# A helical minibinder against glutaredoxin arsenate reductase

The starting design, a 66-residue minibinder, was modelled with its third and fourth helices lying against glutaredoxin arsenate reductase. All structures and binding effects described here came from computation, not measurement.

Target sequence: MTSRIFNVLFLCTGNSARSILAEAILNHVGGGRFHAESAGSHPAGRVNPLAIELLQRQGLPIAGLRSKNWDAFGARDGAPGLPNFDFVFTVCDNAAGELCPVWPGQPMTAHWGIADPAAAPGSDEARRRAFSLAFGQLNRRISLFVNLPFAKLEGMALQRRLDDIGRLRERGE

Starting binder: QIEKIFEDEKKVEKFLKKRAKILKKLKKSGDNEGMNKTFRFLVELFEDYGTEDQMRKLLETLAEVL

A model of the two together, with the target as the first chain:
Amino acid sequence: MTSRIFNVLFLCTGNSARSILAEAILNHVGGGRFHAESAGSHPAGRVNPLAIELLQRQGLPIAGLRSKNWDAFGARDGAPGLPNFDFVFTVCDNAAGELCPVWPGQPMTAHWGIADPAAAPGSDEARRRAFSLAFGQLNRRISLFVNLPFAKLEGMALQRRLDDIGRLRERGE
Amino acid sequence: QIEKIFEDEKKVEKFLKKRAKILKKLKKSGDNEGMNKTFRFLVELFEDYGTEDQMRKLLETLAEVL
């Protein structure tokens, strides 16, 4: 059986919370069939400690997670030899309408925006709950994604499924 | 014969409820491979025979299980 590894990029403005969670989730649930990276348009420069805390509590690897500019992936001055992405997902609303770079290889793109857990008001505990909610939303979307029948879905059909996944409403409220 | 389910919205809903129960059992038993196979079978089936609205209902159902 021949199978390929799909390369996936998750984008968010700061690359410190939502896209970090998404990268970690996909590298875990993707079962070696996917390679995930993340980047931001205006990187915060560090991974949010609550994202790290949550990933550790979930038993997910945190090694190698870092906040970085999307230029690291050749959007403007990228390094030769980096793999082209097959999929690019925006996970915050600001990235959906921003001046998005032209990605080599013409990846399929979709918007999977979720609320910013780092911006949640209130106590530290309320913010931890917001991170748990964001994790759940990303985990469900990513788990659906990795189980799509890629051998049979192509073109517009695949695009529609990615968009449908992005429109799934938050569990609960 | 399975395609006849898609002619009746009540049959589609009943079919989805039965499959959701199966998926929940597979999840509880830790049978991730069985879950993934069932998931892919259902998406393929709904791509072949379902409407777009029926596909969206499937994806919502799968998300509830996951």
């Amino acid at each position: 059986m021949t199978s390929r590894i799909f390369n996936v990029l998750f984008l968010c403005t700061g690359n410190s919370a939502r896209s970090i969670l998404a990268e970690a989730i996909l590298n875990h649930v993707g079962g070696g069939r996917f390679h995930a990276e993340s980047a931001g348009s205006h990187p915060a420069g560090r991974v949010n400690p609550l994202a790290i805390e949550l990933l550790q509590r979930q038993g997910l690897p945190i090694a190698g997670l870092r906040s970085k500019n999307w230029d690291a992936f050749g959007a403007r001055d990228g390094a030769p030899g980096l793999p082209n992405f097959d999929f690019v997902f925006t996970v915050c609303d600001n990235a959906a309408g921003e001046l998005c770079p032209v990605w080599p290889g013409q990846p399929m793109t979709a918007h999977w925006g979720i609320a910013d857990p780092a911006a949640a008001p209130g106590s530290d505990e309320a913010r931890r709950r917001a991170f748990s909610l964001a994790f759940g939303q990303l985990n469900r979307r990513i788990s659906l994604f990795v189980n799509l029948p890629f051998a049979k879905l192509e073109g517009m059909a695949l695009q529609r499924r990615l968009d449908d996944i992005g429109r799934l409403r938050e569990r609960g409220e | 014969q399975i395609e006849k389910i898609f002619e009746d919205e009540k049959k589609v809903e009943k079919f989805l409820k039965k499959r959701a129960k199966i998926l929940k059992k597979l999840k509880k038993s830790g049978d991730n491979e069985g879950m993934n196979k069932t998931f892919r079978f259902l998406v393929e089936l709904f791509e072949d025979y379902g409407t777009e609205d029926q596909m969206r209902k499937l994806l919502e159902t799968l998300a509830e299980v996951l």

Binder helix 3 ran across the target's Leu144 and Asn147 and the loop bearing Pro149, Lys152 and Leu153. Helix 4 faced a charged patch of target Arg160, Arg161 and Asp164, while the binder's tail reached Ser143 and Leu144. Substitutions below are always in the binder, and each variant was built from, and compared with, the running best.

## The two contact helices

Phe39Ile, in helix 3, ranked worse. The phenyl ring had rested against target Leu144 and Asn147, whereas isoleucine met only Ser143, and the binder sat differently. The shorter, branched side chain may have covered this surface less well.

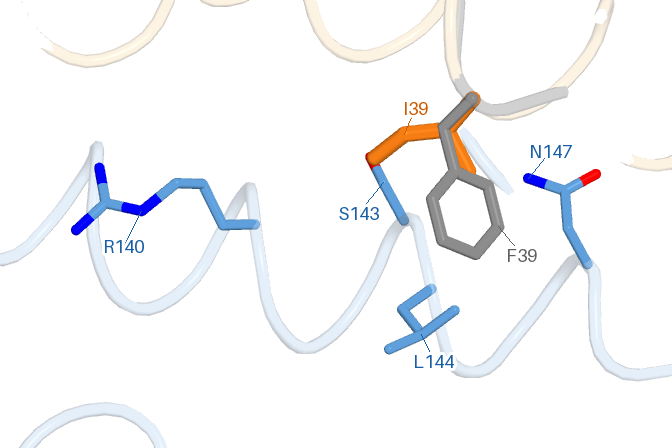
Phe39Ile near target Ser143, Leu144 and Asn147, with the old binder laid onto the new pose (old side chain gray, new orange, target blue). Dashes in these pictures mark polar contacts in a single prediction; only those that persist from model to model count as bonds in the text.

With Glu44His + Met55Tyr, predicted binding was weaker. Both residues kept their target partners: Pro149 and Lys152 for position 44, Arg161 for position 55. However, binder Asn36, Phe39 and Glu47 each lost a packing contact, suggesting that one or both rings disturbed the seating of helix 3.

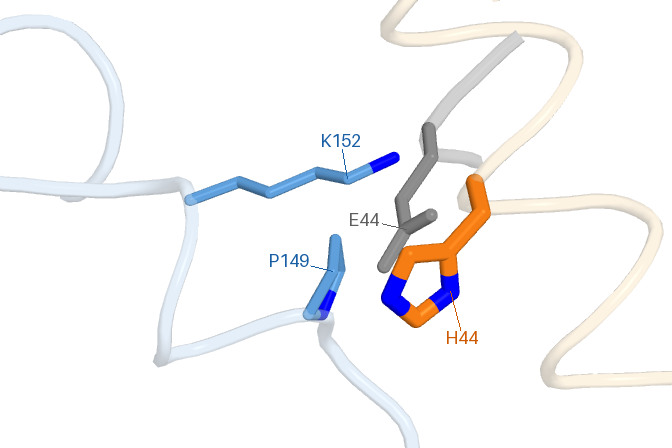
Glu44His beside target Pro149 and Lys152.

Leu59Trp, in helix 4, was predicted to be damaging. Leucine had touched only target Asp164; tryptophan hydrogen-bonded to it and also reached Leu144, Leu148, Arg161 and Ile165. Binder Ala63 gained a contact with Leu168, but Phe39 left Leu144 and Arg56 lost its salt bridge to Asp164. The large ring apparently made contacts at its neighbours' expense.

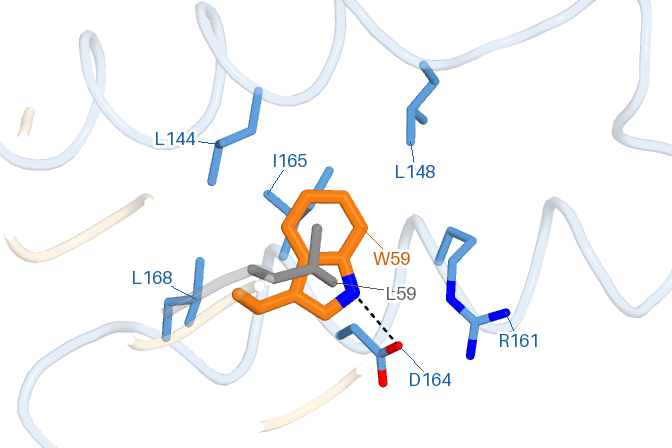
Leu59Trp among target Leu144, Leu148, Arg161, Asp164 and Ile165.

Glu44Phe + Leu59Arg ranked far worse. No reliable binding arrangement emerged, so new contacts could not be assessed. The pair removed an acid beside target Lys152 and added positive charge near Arg161, either of which might be unfavorable.

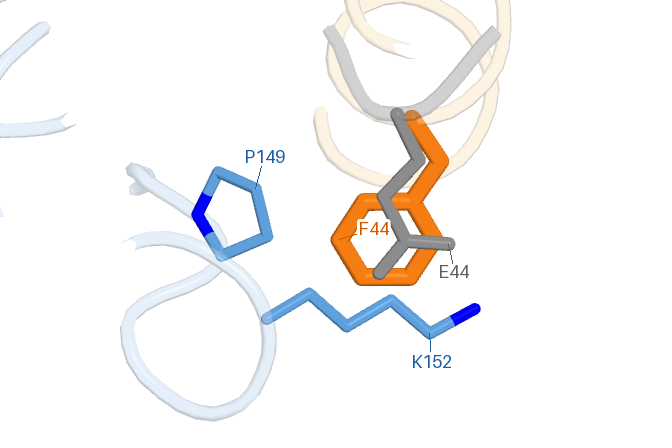
Glu44Phe near target Pro149 and Lys152, with the variant laid onto the earlier pose.

The predicted effect of Leu59Asn + Leu66Gly was strongly negative, and again the binder could not be placed with confidence. Two nonpolar side chains were lost together, one against target Asp164 and one against Ser143 and Leu144, so their separate costs remained unknown.

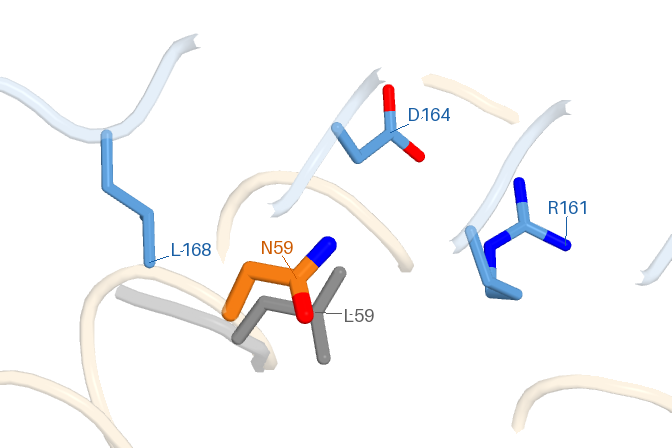
Leu59Asn near target Arg161, Asp164 and Leu168, with the variant laid onto the earlier pose.

Leu59Met was expected to give a weaker binder. Methionine leaned on target Arg161 instead of Asp164, and binder Arg56 also stopped resting against Asp164. Together with the tryptophan result, this suggested that leucine's shape mattered beyond its hydrophobicity.

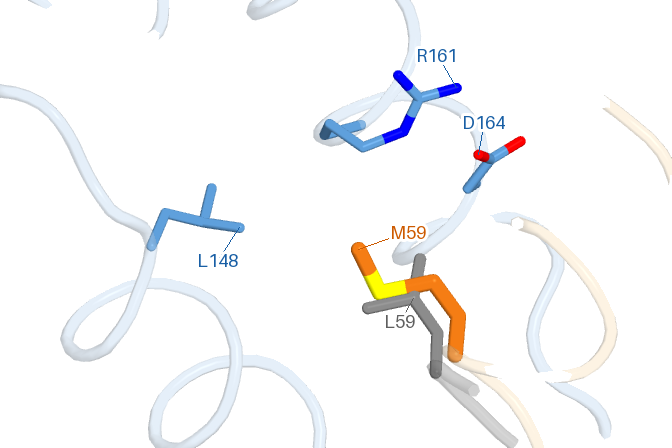
Leu59Met beside target Leu148, Arg161 and Asp164.

## The tail and the Asn147 region

Leu66Ile ranked better and became the running best. The terminal residue kept its contacts with target Ser143 and Leu144 and added Arg140. Isoleucine branches closer to the backbone than leucine, which may have fitted it more closely to this helical surface.

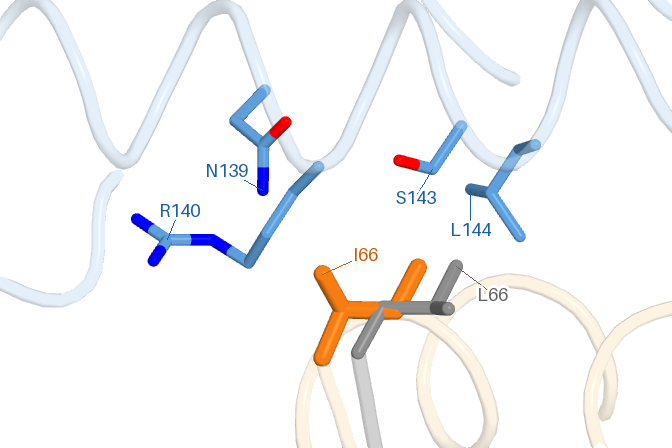
Leu66Ile against target Arg140, Ser143 and Leu144.

Asn36Glu made predicted binding much weaker. Asparagine had lain against target Asn147 and hydrogen-bonded to it, whereas glutamate found no lasting partner. The binder shifted, losing its Arg40 hydrogen bond to Asn147, its Asp48 salt bridge to Lys152 and its Leu59 contact with Asp164. The short, neutral amide probably helped position the whole interface.

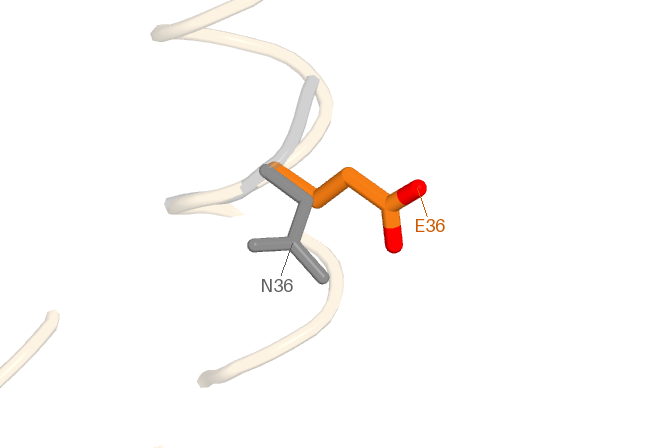
Asn36Glu, with the old binder laid onto the new pose and no target residue close enough to draw.

Phe39Met + Arg56Ala was predicted to be advantageous, and both substitutions were carried forward. Phenylalanine had by now touched only target Asn147; flexible methionine reached Ser143 too. Alanine merely grazed Arg161, giving up the salt bridge to Asp164 but also removing a likely repulsion from target Arg167. As the binder shifted, its Glu47 and Met55 gained contacts with Pro149, while Asn36, Glu44 and Glu47 each lost one. Neither substitution could be credited alone.

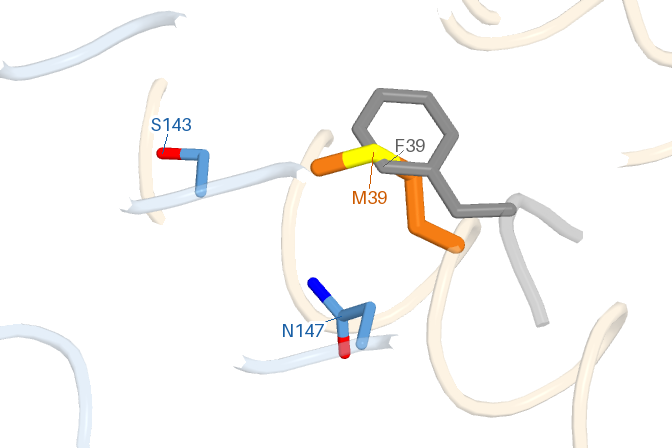
Phe39Met beside target Ser143 and Asn147.

## Around the Pro149 loop

Glu47Ile + Ala56Gly ranked far worse. Isoleucine touched target Pro149 and Leu153 but lacked the backbone hydrogen bond that position 47 had made with Lys152, and glycine held no contact. The binder moved, trading several contacts for others. Losing an acid near basic target residues could have been costly, as could putting flexible glycine in a helix.

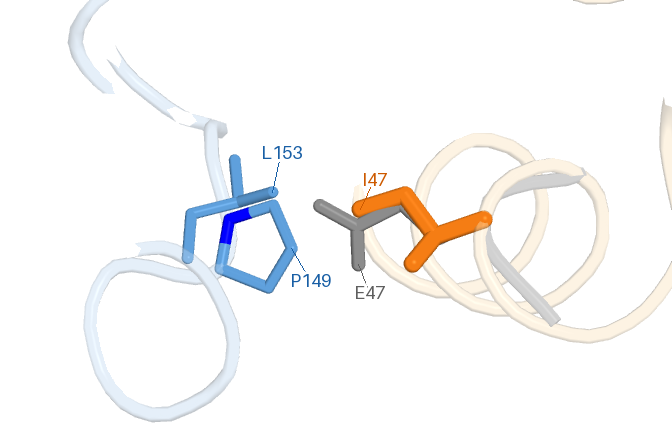
Glu47Ile near target Pro149 and Leu153, with the old binder laid onto the new pose.

Predicted binding was stronger with Glu9Asp + Val43Leu, which became the running best. Position 9, in helix 2, made no persistent target contact in either form. Valine had touched target Asn147 and Pro149, leucine only Asn147. In the shifted complex, binder Asn36 settled back against Asn147 and Glu44 against Pro149 and Lys152, while Met39, Arg40 and Met55 lost contacts gained earlier. This reseating may explain the improvement, although neither substitution was tested alone.

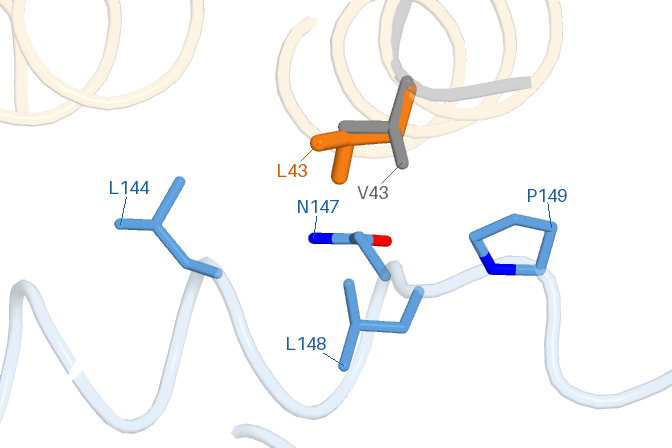
Val43Leu near target Leu144, Asn147, Leu148 and Pro149, with the old binder laid onto the new pose.

## Helix 4 and its neighbours in helix 3

Glu60Asp was predicted to be tolerated, ranking about the same, and was not retained. Both acids only brushed target Leu168, so shortening this peripheral side chain changed little.

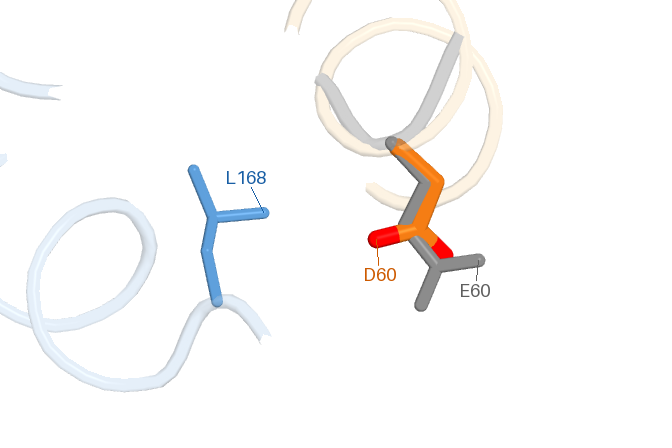
Glu60Asp beside target Leu168.

Leu43Trp + Glu52Asn ranked worse. Tryptophan spread from target Asn147 to Leu144, Leu148, Pro149 and Arg161, and hydrogen-bonded to the Leu144 backbone. Asparagine, however, lost glutamate's salt bridge to Arg161 and scarcely reached Arg160. The lost charge pair may have outweighed the added contacts, or the ring itself may have fitted poorly.

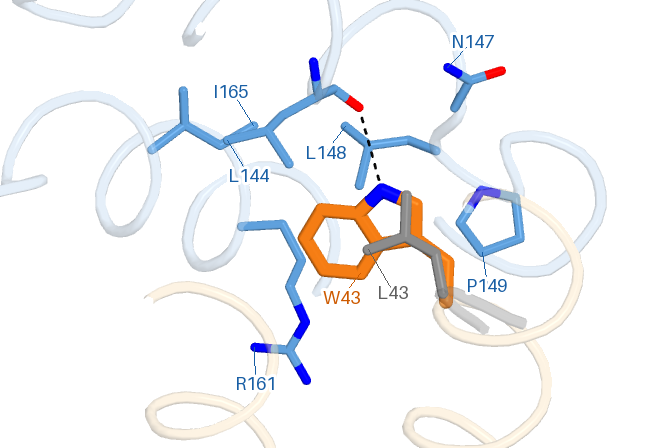
Leu43Trp among target Leu144, Asn147, Leu148, Pro149 and Arg161.

Leu62Arg + Glu64Gln was expected to be a much weaker binder and yielded no dependable placement. Leucine had covered target Leu144, and position 64 had made a backbone hydrogen bond with Arg171. Replacing a nonpolar contact with arginine while neutralizing an acid plausibly suited this arginine-rich region poorly.

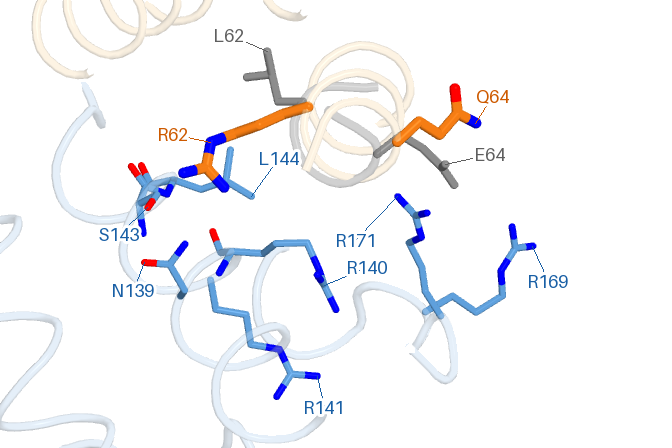
Leu62Arg + Glu64Gln near target Arg140, Leu144 and Arg171, with the variant laid onto the earlier pose.

For Glu52Leu alone, the predicted effect was strongly negative. Leucine lay against target Arg160 but could not replace the salt bridge to Arg161. Consistent with the asparagine variant, the negative charge appeared valuable despite its proximity to target Asp164.

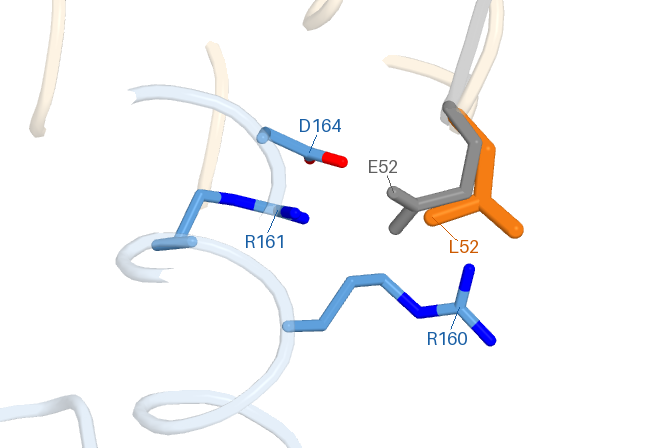
Glu52Leu beside target Arg160, Arg161 and Asp164.

Asn36Ser + Glu47Tyr weakened predicted binding. Serine hardly reached target Asn147 and lost the hydrogen bond. Tyrosine rested on Lys152 and Leu153, giving up glutamate's Pro149 contact and its salt bridge to Arg161. Binder Glu52 gained a salt bridge to Arg160, apparently too little to offset these losses.

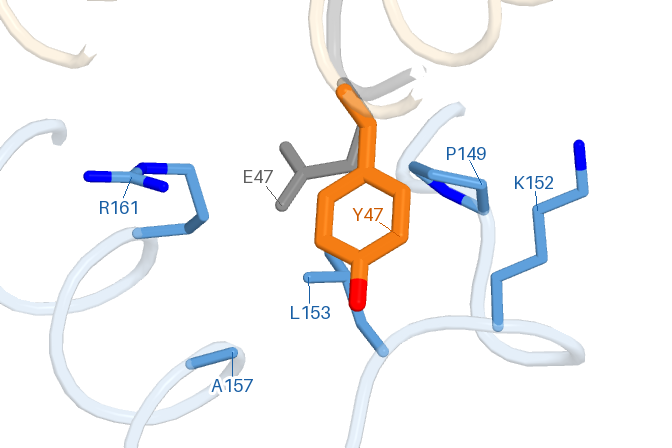
Glu47Tyr among target Pro149, Lys152, Leu153 and Arg161.

## What the target favors

The best design overall carried Glu9Asp + Phe39Met + Val43Leu + Arg56Ala + Leu66Ile. It ranked far better than the start, with a confidently predicted interface.

Final binder: QIEKIFEDDKKVEKFLKKRAKILKKLKKSGDNEGMNKTMRFLLELFEDYGTEDQMAKLLETLAEVI

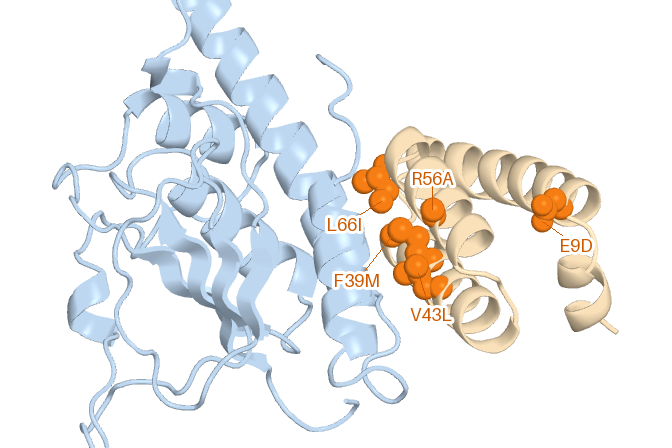
The final complex, with the target pale blue, the binder pale orange and side chains that differ from the start as orange spheres.

The predictions favored a binder that surrounded target Asn147, with hydrogen bonds from Asn36 and Arg40 and nonpolar contact from Met39 and Leu43. Around target Leu144 they favored medium-sized aliphatic side chains: binder Leu59, Leu62 and Ile66. The basic edge was matched by acids, with binder Glu44 and Asp48 pairing with target Lys152, and Glu47 and Glu52 with Arg161.

The clearest things to avoid, each isolated by a single substitution, were glutamate at binder position 36, isoleucine at 39, leucine at 52, and tryptophan or methionine at 59. Paired substitutions also argued, less directly, against new aromatic rings, glycine, and arginine at 59 or 62. Extra contacts at one position did not ensure stronger predicted binding when neighbouring hydrogen bonds or charge pairs were lost.